# Designing a minibinder against a WYL domain-containing protein

The target was a WYL domain-containing protein from Aminicella lysinilytica, possibly a single domain of the full protein.

Target sequence: MIDAVSSSRFITREKSDILIRKLSGFASKYDAEKLVRHIYTAERLKSANAGIYYIVDCITDSINEEKKVQFQYSDYTAEKVKVLRHDGELYVVSPYALIWDDNHYYMVGYYDKREDINVFRVDRINGLEISDERAVLAPASFNIDDFAQQVFNMFTGEKQEVILECHNDLMKSVIDQFGEDVVTWKITADTFRTKAYVCTSQTFYSWVFQFAGKMKLISPGPVVEEYKKMLEKALMHMSI

The site spanned a helical surface, including target Leu19, Leu23 and Ile39, and neighbouring strands carrying Leu98, Trp100 and Tyr105. The starting binder had 70 residues and three helices.

Starting sequence: MKRKLTNGEVFFLFQYVIEYYKEIYGKGSREYQIFKAEANSLLRETMKMKLTLKEVIAIIIKFLKEWRNR

Predicted complex (target, then binder):
Amino acid sequence: MIDAVSSSRFITREKSDILIRKLSGFASKYDAEKLVRHIYTAERLKSANAGIYYIVDCITDSINEEKKVQFQYSDYTAEKVKVLRHDGELYVVSPYALIWDDNHYYMVGYYDKREDINVFRVDRINGLEISDERAVLAPASFNIDDFAQQVFNMFTGEKQEVILECHNDLMKSVIDQFGEDVVTWKITADTFRTKAYVCTSQTFYSWVFQFAGKMKLISPGPVVEEYKKMLEKALMHMSI
Amino acid sequence: MKRKLTNGEVFFLFQYVIEYYKEIYGKGSREYQIFKAEANSLLRETMKMKLTLKEVIAIIIKFLKEWRNR
């Protein structure tokens, strides 16, 4: 265990040093336009799209100028055909932030029609224009880092208490997830339970499922039933 | 004196870095989620500063060295 952990951290540090040296070389070797072209072609950044950078520039200008943007937004049909949502209606949004996650750019902003904060994929934005209209200011309670954590991480939404029953060898995983202060107690020689305060989301259920056979969701009853329904759906759609 | 980067160029550099660490840690890892959150926060601050390529890279290198030493 200790030797395996030390080896993993050594490999991570080595790879980090490689990137630091590459970046140092980039600064001395390239101007910005040449560097972008080099990374796209030679480093093969798979999700890079030069057209999206124009949209990113417009959105960031809109954020800095505190103005709304207008655009059409697309989705896909079951036939993988891109179609405009709401028959090409103009979306009016007050942008707050851009976030890169999992091969996509996302715009977070206040969507006038829904009167709430929404998330938009940048690659689905069409015909973006900056409006002369002043942006709706983010609520004083809004924190972009907290919002991004909630939307793009495992524990989003309102938290509630759950009880999990785990094989002993999962103690590290439970502590890594919930912290050293998480409540645990022994059940059998081979199992313990933990009481955790979580957002019961698709991400939470997926986390529980990765330990299937070693982790059980014990309570509360409604959460257990929701998880069971998810598992039954998955089992029912299995072919072969 | 070298020109200031556009926000798209700054974003592109941070995208490159974030994707590099995704490959190291894995998409679902706690380490990547923390790294991604901190890198996105630094990106937002950096875009406000109107910096040259060398200045942005220096900021990124400082961040990566501090991250490495954790």

All structures and binding changes here came from a model's assessment of predicted interfaces, not from measurement. Each variant was built on, and compared with, the working design, meaning the best so far. Mutations always refer to the binder.

## Ile61→Trp

With Ile61→Trp, the variant scored below the starting design. In helix 3, the isoleucine had rested against target Ile20, Leu23 and Ser24. With tryptophan, the model could not place the binder reliably. The large ring may have been too bulky for this spot.

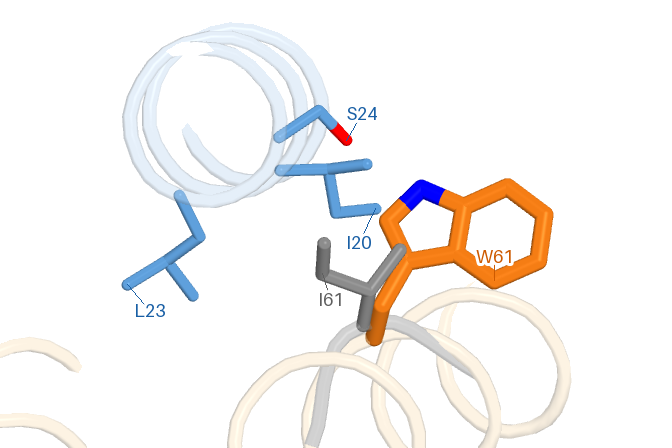
Ile61→Trp beside target Ile20, Leu23 and Ser24, with the old side chain gray, the new one orange and target residues blue. These views use one predicted model apiece and draw its polar contacts as dashes; some don't hold up in repeat predictions, and the text doesn't count them.

## Leu5→Met/Gln15→Ala

The modelled interface improved greatly with Leu5→Met/Gln15→Ala, and this became the working design. In the loop before helix 1, methionine settled against target Ala32, which leucine had only grazed. Gln15, in helix 1, had touched target Leu45, Trp100 and Tyr105 and hydrogen-bonded to Ser47, Tyr53 and Tyr105. Alanine kept only the Trp100 contact, but binder Phe11 now reached target Trp100, and binder Phe12 reached target Ala48. A smaller residue may have let the helix seat better, though either mutation could have contributed.

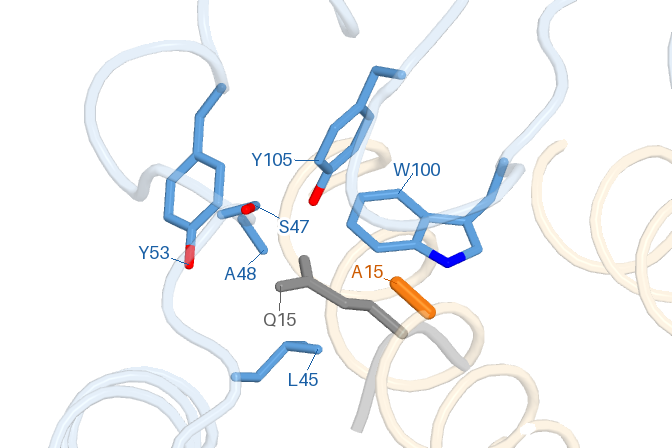
Gln15→Ala among target Leu45, Ser47, Tyr53, Trp100 and Tyr105.

## Tyr16→Glu

Tyr16→Glu left the binder less likely to bind, by the model. This helix 1 tyrosine had lain against target Leu19, Phe26 and Ile39 and hydrogen-bonded to Glu43. Glutamate merely brushed target Ile39. Losing the ring's hydrophobic coverage probably hurt, and a negative charge was a poor match for the nearby acid.

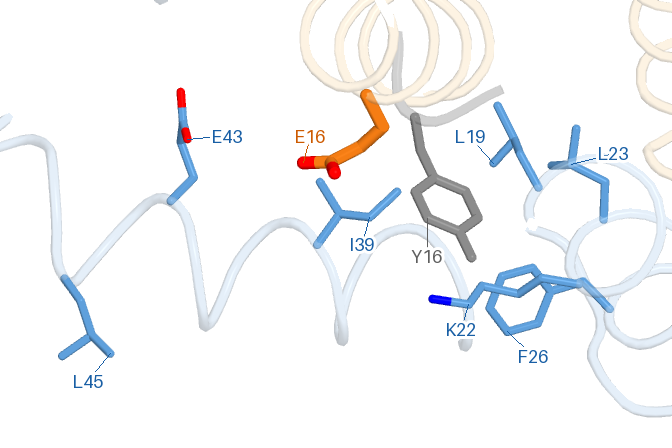
Tyr16→Glu with target Leu19, Phe26, Ile39 and Glu43.

## Asn40→Val

Asn40→Val scored below the working design. From helix 2, asparagine had touched target Ile99 and hydrogen-bonded to the backbone of Trp100. Valine leaned on that tryptophan, but its side chain cannot form hydrogen bonds, which suggested that the polar link was worth more than a nonpolar contact.

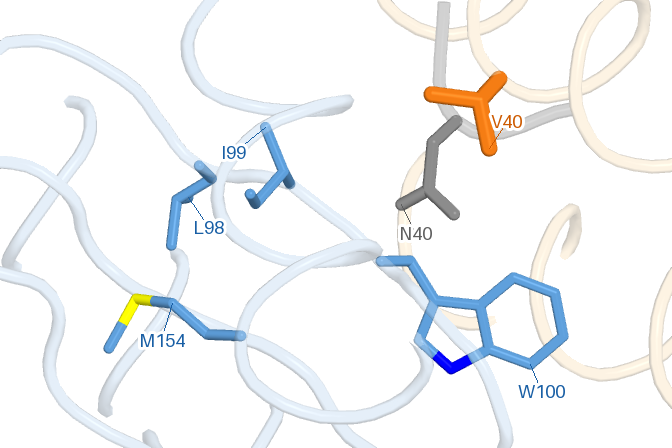
Asn40→Val next to target Leu98, Ile99 and Trp100.

## Ala15→Met

Under Ala15→Met, the modelled interface deteriorated. Methionine extended beyond alanine's contact with target Trp100 to Leu45 and Tyr105. However, binder Tyr16 lost its hydrogen bond to target Glu43, and binder Lys22 its salt bridge to target Asp102. As with the original glutamine, a longer side chain seemed to gain local contacts at its neighbours' expense.

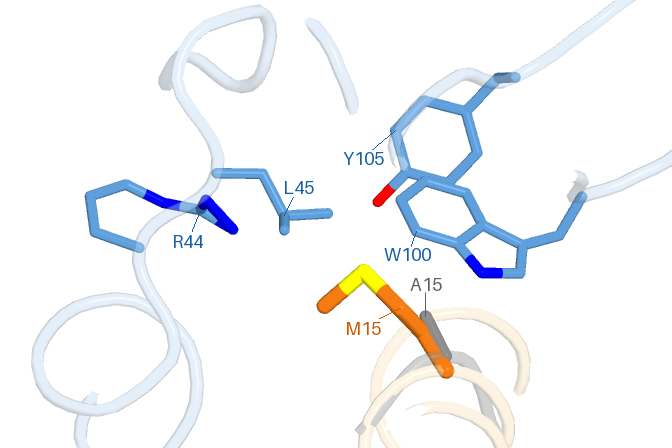
Ala15→Met near target Leu45, Trp100 and Tyr105.

## Arg3→Tyr/Phe11→Leu/Ala15→Gln/Ala37→Asn

The combination Arg3→Tyr/Phe11→Leu/Ala15→Gln/Ala37→Asn scored below the working design. Tyr3 gained a hold on target Ala32, Asn37 bonded to the backbone of target Phe155, and Gln15 again reached target Leu45 and Tyr105. But in helix 1, Leu11 gave up phenylalanine's contacts with target Leu98, Ile99 and Trp100. That loss and renewed crowding at position 15 were both plausible causes.

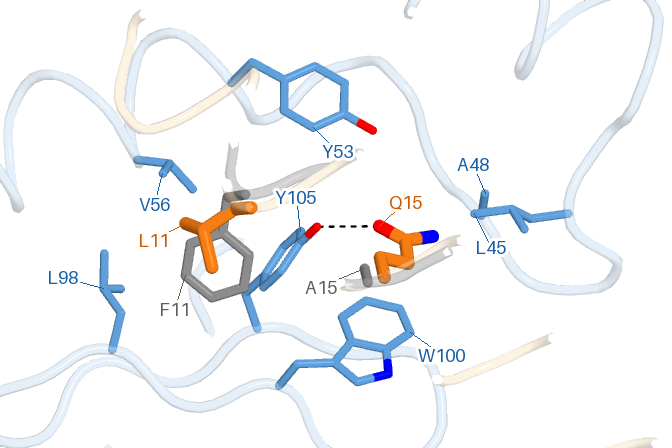
Phe11→Leu/Ala15→Gln with target Val56, Leu98, Trp100 and Tyr105.

## Glu19→Leu

By the model, Glu19→Leu made binding less likely. The helix 1 glutamate had hydrogen-bonded to target Trp100 and the backbone of Asn103. Leucine preserved the packing against target Leu45 and Trp100 but neither bond, so this position appeared to need a hydrogen-bond acceptor as well.

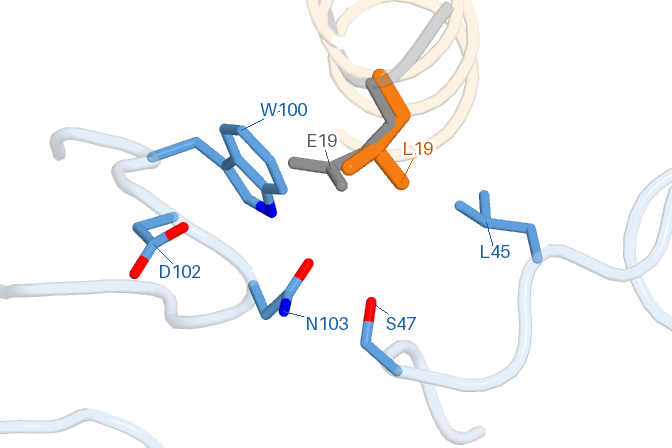
Glu19→Leu beside target Leu45, Trp100 and Asn103.

## Glu19→Val/Lys27→Trp/Lys54→Trp/Leu64→Ile

With Glu19→Val/Lys27→Trp/Lys54→Trp/Leu64→Ile, the modelled interface deteriorated. Both lysines had scarcely met the target, whereas the loop's Trp27 reached target Thr203 and helix 3's Trp54 reached target Ala27. Ile64 added target Ser16. Yet valine, like leucine, forfeited the hydrogen bonds of binder Glu19, a likely cost that could not be separated from the other mutations.

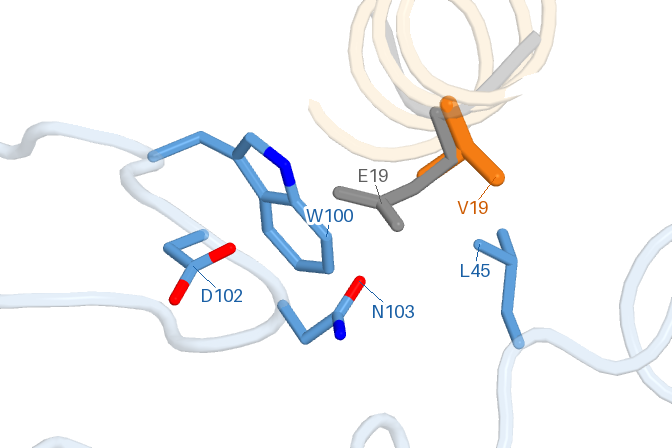
Glu19→Val near target Leu45, Trp100 and Asn103.

## Tyr16→Asn/Ile24→Glu

Tyr16→Asn/Ile24→Glu scored far below the working design. Late in helix 1, Glu24 turned isoleucine's contact with target Lys15 into a salt bridge. Asn16, though, made no lasting contact, abandoning target Leu19, Phe26, Ile39 and Glu43. The earlier glutamate at position 16 also pointed to the missing ring, although Glu24 may have shared the blame.

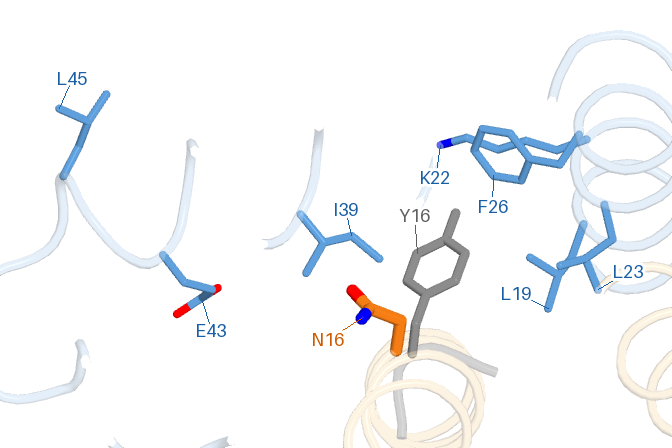
Tyr16→Asn with target Leu19, Phe26, Ile39 and Glu43.

## Glu9→Lys/Phe12→Met/Glu19→Ala/Tyr20→Gln

The variant Glu9→Lys/Phe12→Met/Glu19→Ala/Tyr20→Gln was less likely to bind, according to the model. All four sat in helix 1. Lys9 formed a salt bridge with target Glu33, but Met12 lost phenylalanine's contacts with target Ile39, Tyr40 and Tyr53. Ala19 shed glutamate's hydrogen bonds, and Gln20 let go of target Lys15. One new charge pair apparently could not offset so much thinning.

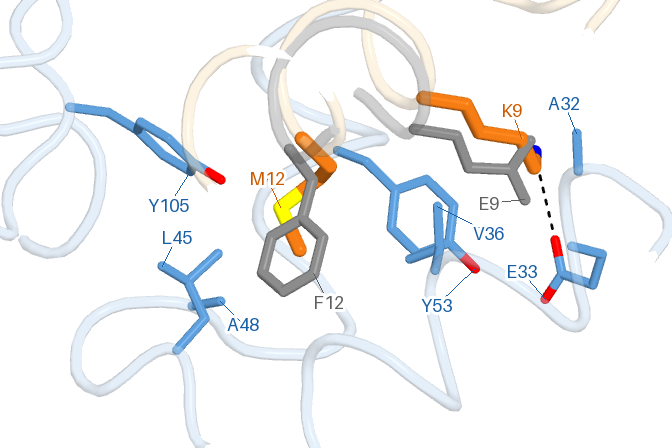
Phe12→Met/Glu9→Lys among target Glu33, Val36, Leu45 and Tyr53.

## Phe12→Leu/Tyr21→Trp/Tyr25→Phe/Leu53→Phe

The modelled interface deteriorated with Phe12→Leu/Tyr21→Trp/Tyr25→Phe/Leu53→Phe. Leu12 fell short of target Tyr40 and Ala48, and Trp21 lost tyrosine's hydrogen bond to target Ser16. Phe25 added target Ile11, while Phe53 in helix 3 spread onto target Phe26, Ala27, Tyr30 and Ala32. No mutation was isolated, but once more a loss accompanied removal of the ring at position 12.

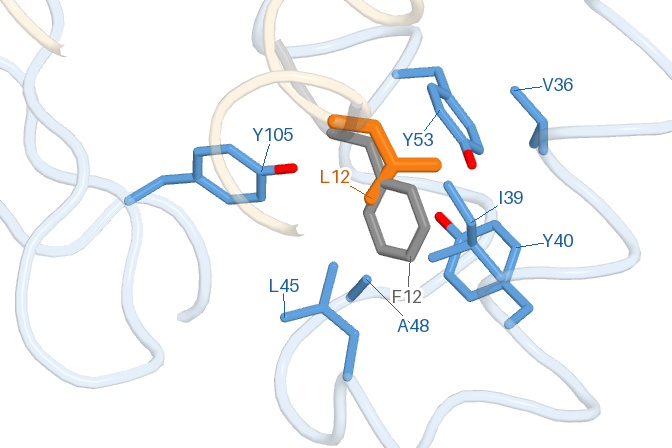
Phe12→Leu with target Val36, Ile39, Tyr40, Ala48 and Tyr53.

## Phe11→Met

Phe11→Met scored above the working design and was carried forward. Methionine touched the same target residues as phenylalanine: Val56, Leu98, Ile99, Trp100 and Tyr105. The contacts therefore did not explain the gain. Perhaps a flexible chain fitted this hydrophobic pocket more comfortably while keeping the reach that leucine had lacked.

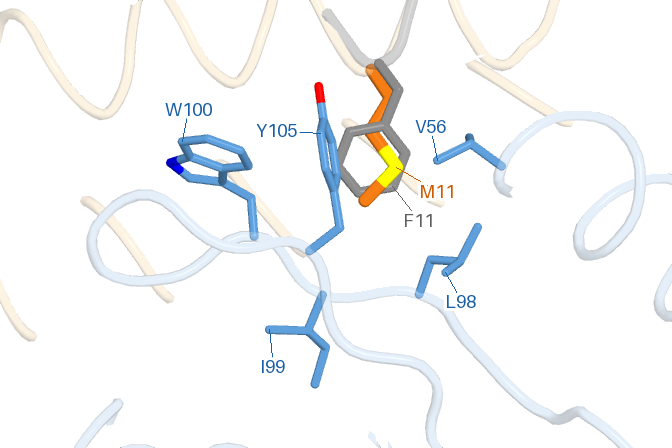
Phe11→Met among target Val56, Leu98, Ile99, Trp100 and Tyr105.

## Gly28→Ala/Leu53→Ile

Gly28→Ala/Leu53→Ile scored about level with the working design and was not kept. In the loop, alanine lost glycine's backbone hydrogen bond to target Gln177. Ile53 stayed on target Leu35 and traded Asp31 for Ala32. Either both changes mattered little, or their effects cancelled.

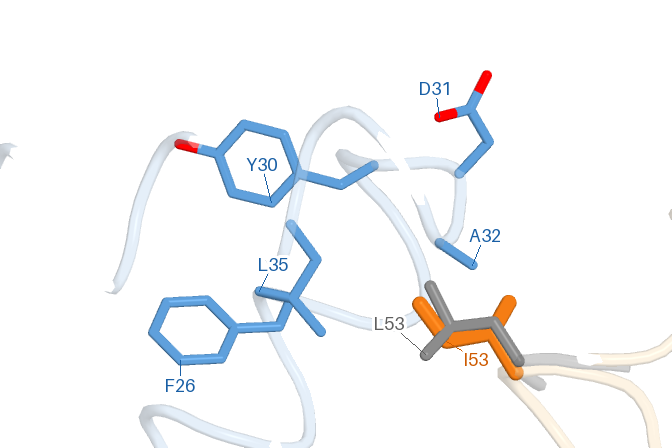
Leu53→Ile near target Asp31, Ala32 and Leu35.

## Asn7→Ser/Ala37→Ser/Leu43→Met/Leu64→Ile

With Asn7→Ser/Ala37→Ser/Leu43→Met/Leu64→Ile, the modelled interface improved, giving a new working design. Early in helix 1, Ser7 lacked asparagine's hydrogen bond to target Thr60 but still touched it, and bonded through its backbone to target Asp57. Ser37 stayed against target Met154, and Ile64 against target Leu19 and Ile20. In helix 2, Met43 grazed the target strand that leucine had not held, and neighbouring binder Arg44 gained a hydrogen bond to the backbone of target Leu98. That bond may have helped, but no single mutation could claim the gain.

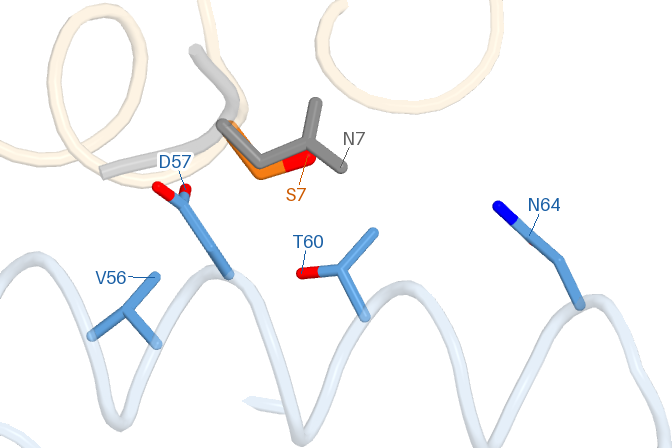
Asn7→Ser beside target Asp57 and Thr60.

## Arg44→His

Arg44→His made the binder far less likely to bind, by the model. From helix 2, arginine had bonded to the backbone of target Leu98, lain against Ile144 and formed a salt bridge with Asp145. Histidine held none of these, presumably because it is shorter and mostly uncharged.

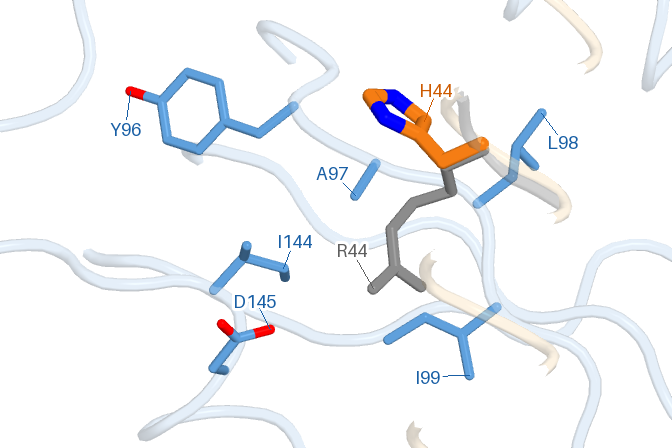
Arg44→His with target Leu98, Ile144 and Asp145.

## What the predictions favored

The best design carried Leu5→Met/Asn7→Ser/Phe11→Met/Gln15→Ala/Ala37→Ser/Leu43→Met/Leu64→Ile. It scored far above the start, with a confidently predicted interface.

Final sequence: MKRKMTSGEVMFLFAYVIEYYKEIYGKGSREYQIFKSEANSLMRETMKMKLTLKEVIAIIIKFIKEWRNR

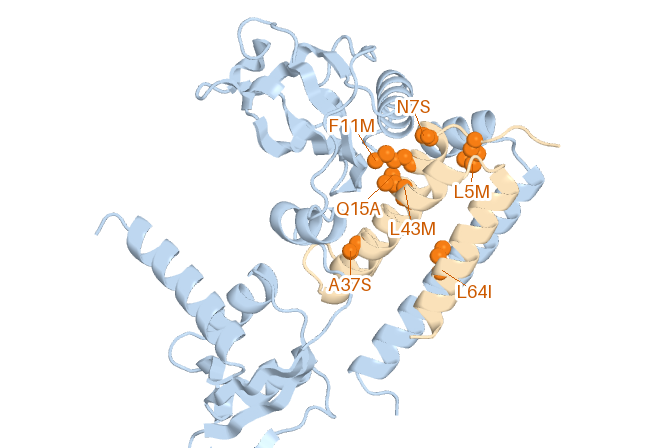
The whole final complex, with the target pale blue, the binder pale orange and side chains that differ from the start as orange spheres.

Helix 1 carried the core of the interface. The predictions favored flexible, hydrophobic methionine at binder position 11 and small alanine at 15, both against target Trp100. They favored tyrosine at 16, over target Leu19, Phe26 and Ile39, and probably phenylalanine at 12, although that was only replaced alongside other mutations.

Around this core, the model preferred specific polar partners: binder Glu19 bonding to target Trp100, binder Asn40 to that residue's backbone, and long, positive binder Arg44 pairing with target Asp145. On helix 3, isoleucine at 61 suited target Ile20 and Leu23.

The changes to avoid, by these predictions, were bulk at binder positions 15 and 61, smaller polar residues at 16, nonpolar replacements at 19 and 40, and histidine at 44. Extra contacts were a poor trade when they came with the loss of these anchors.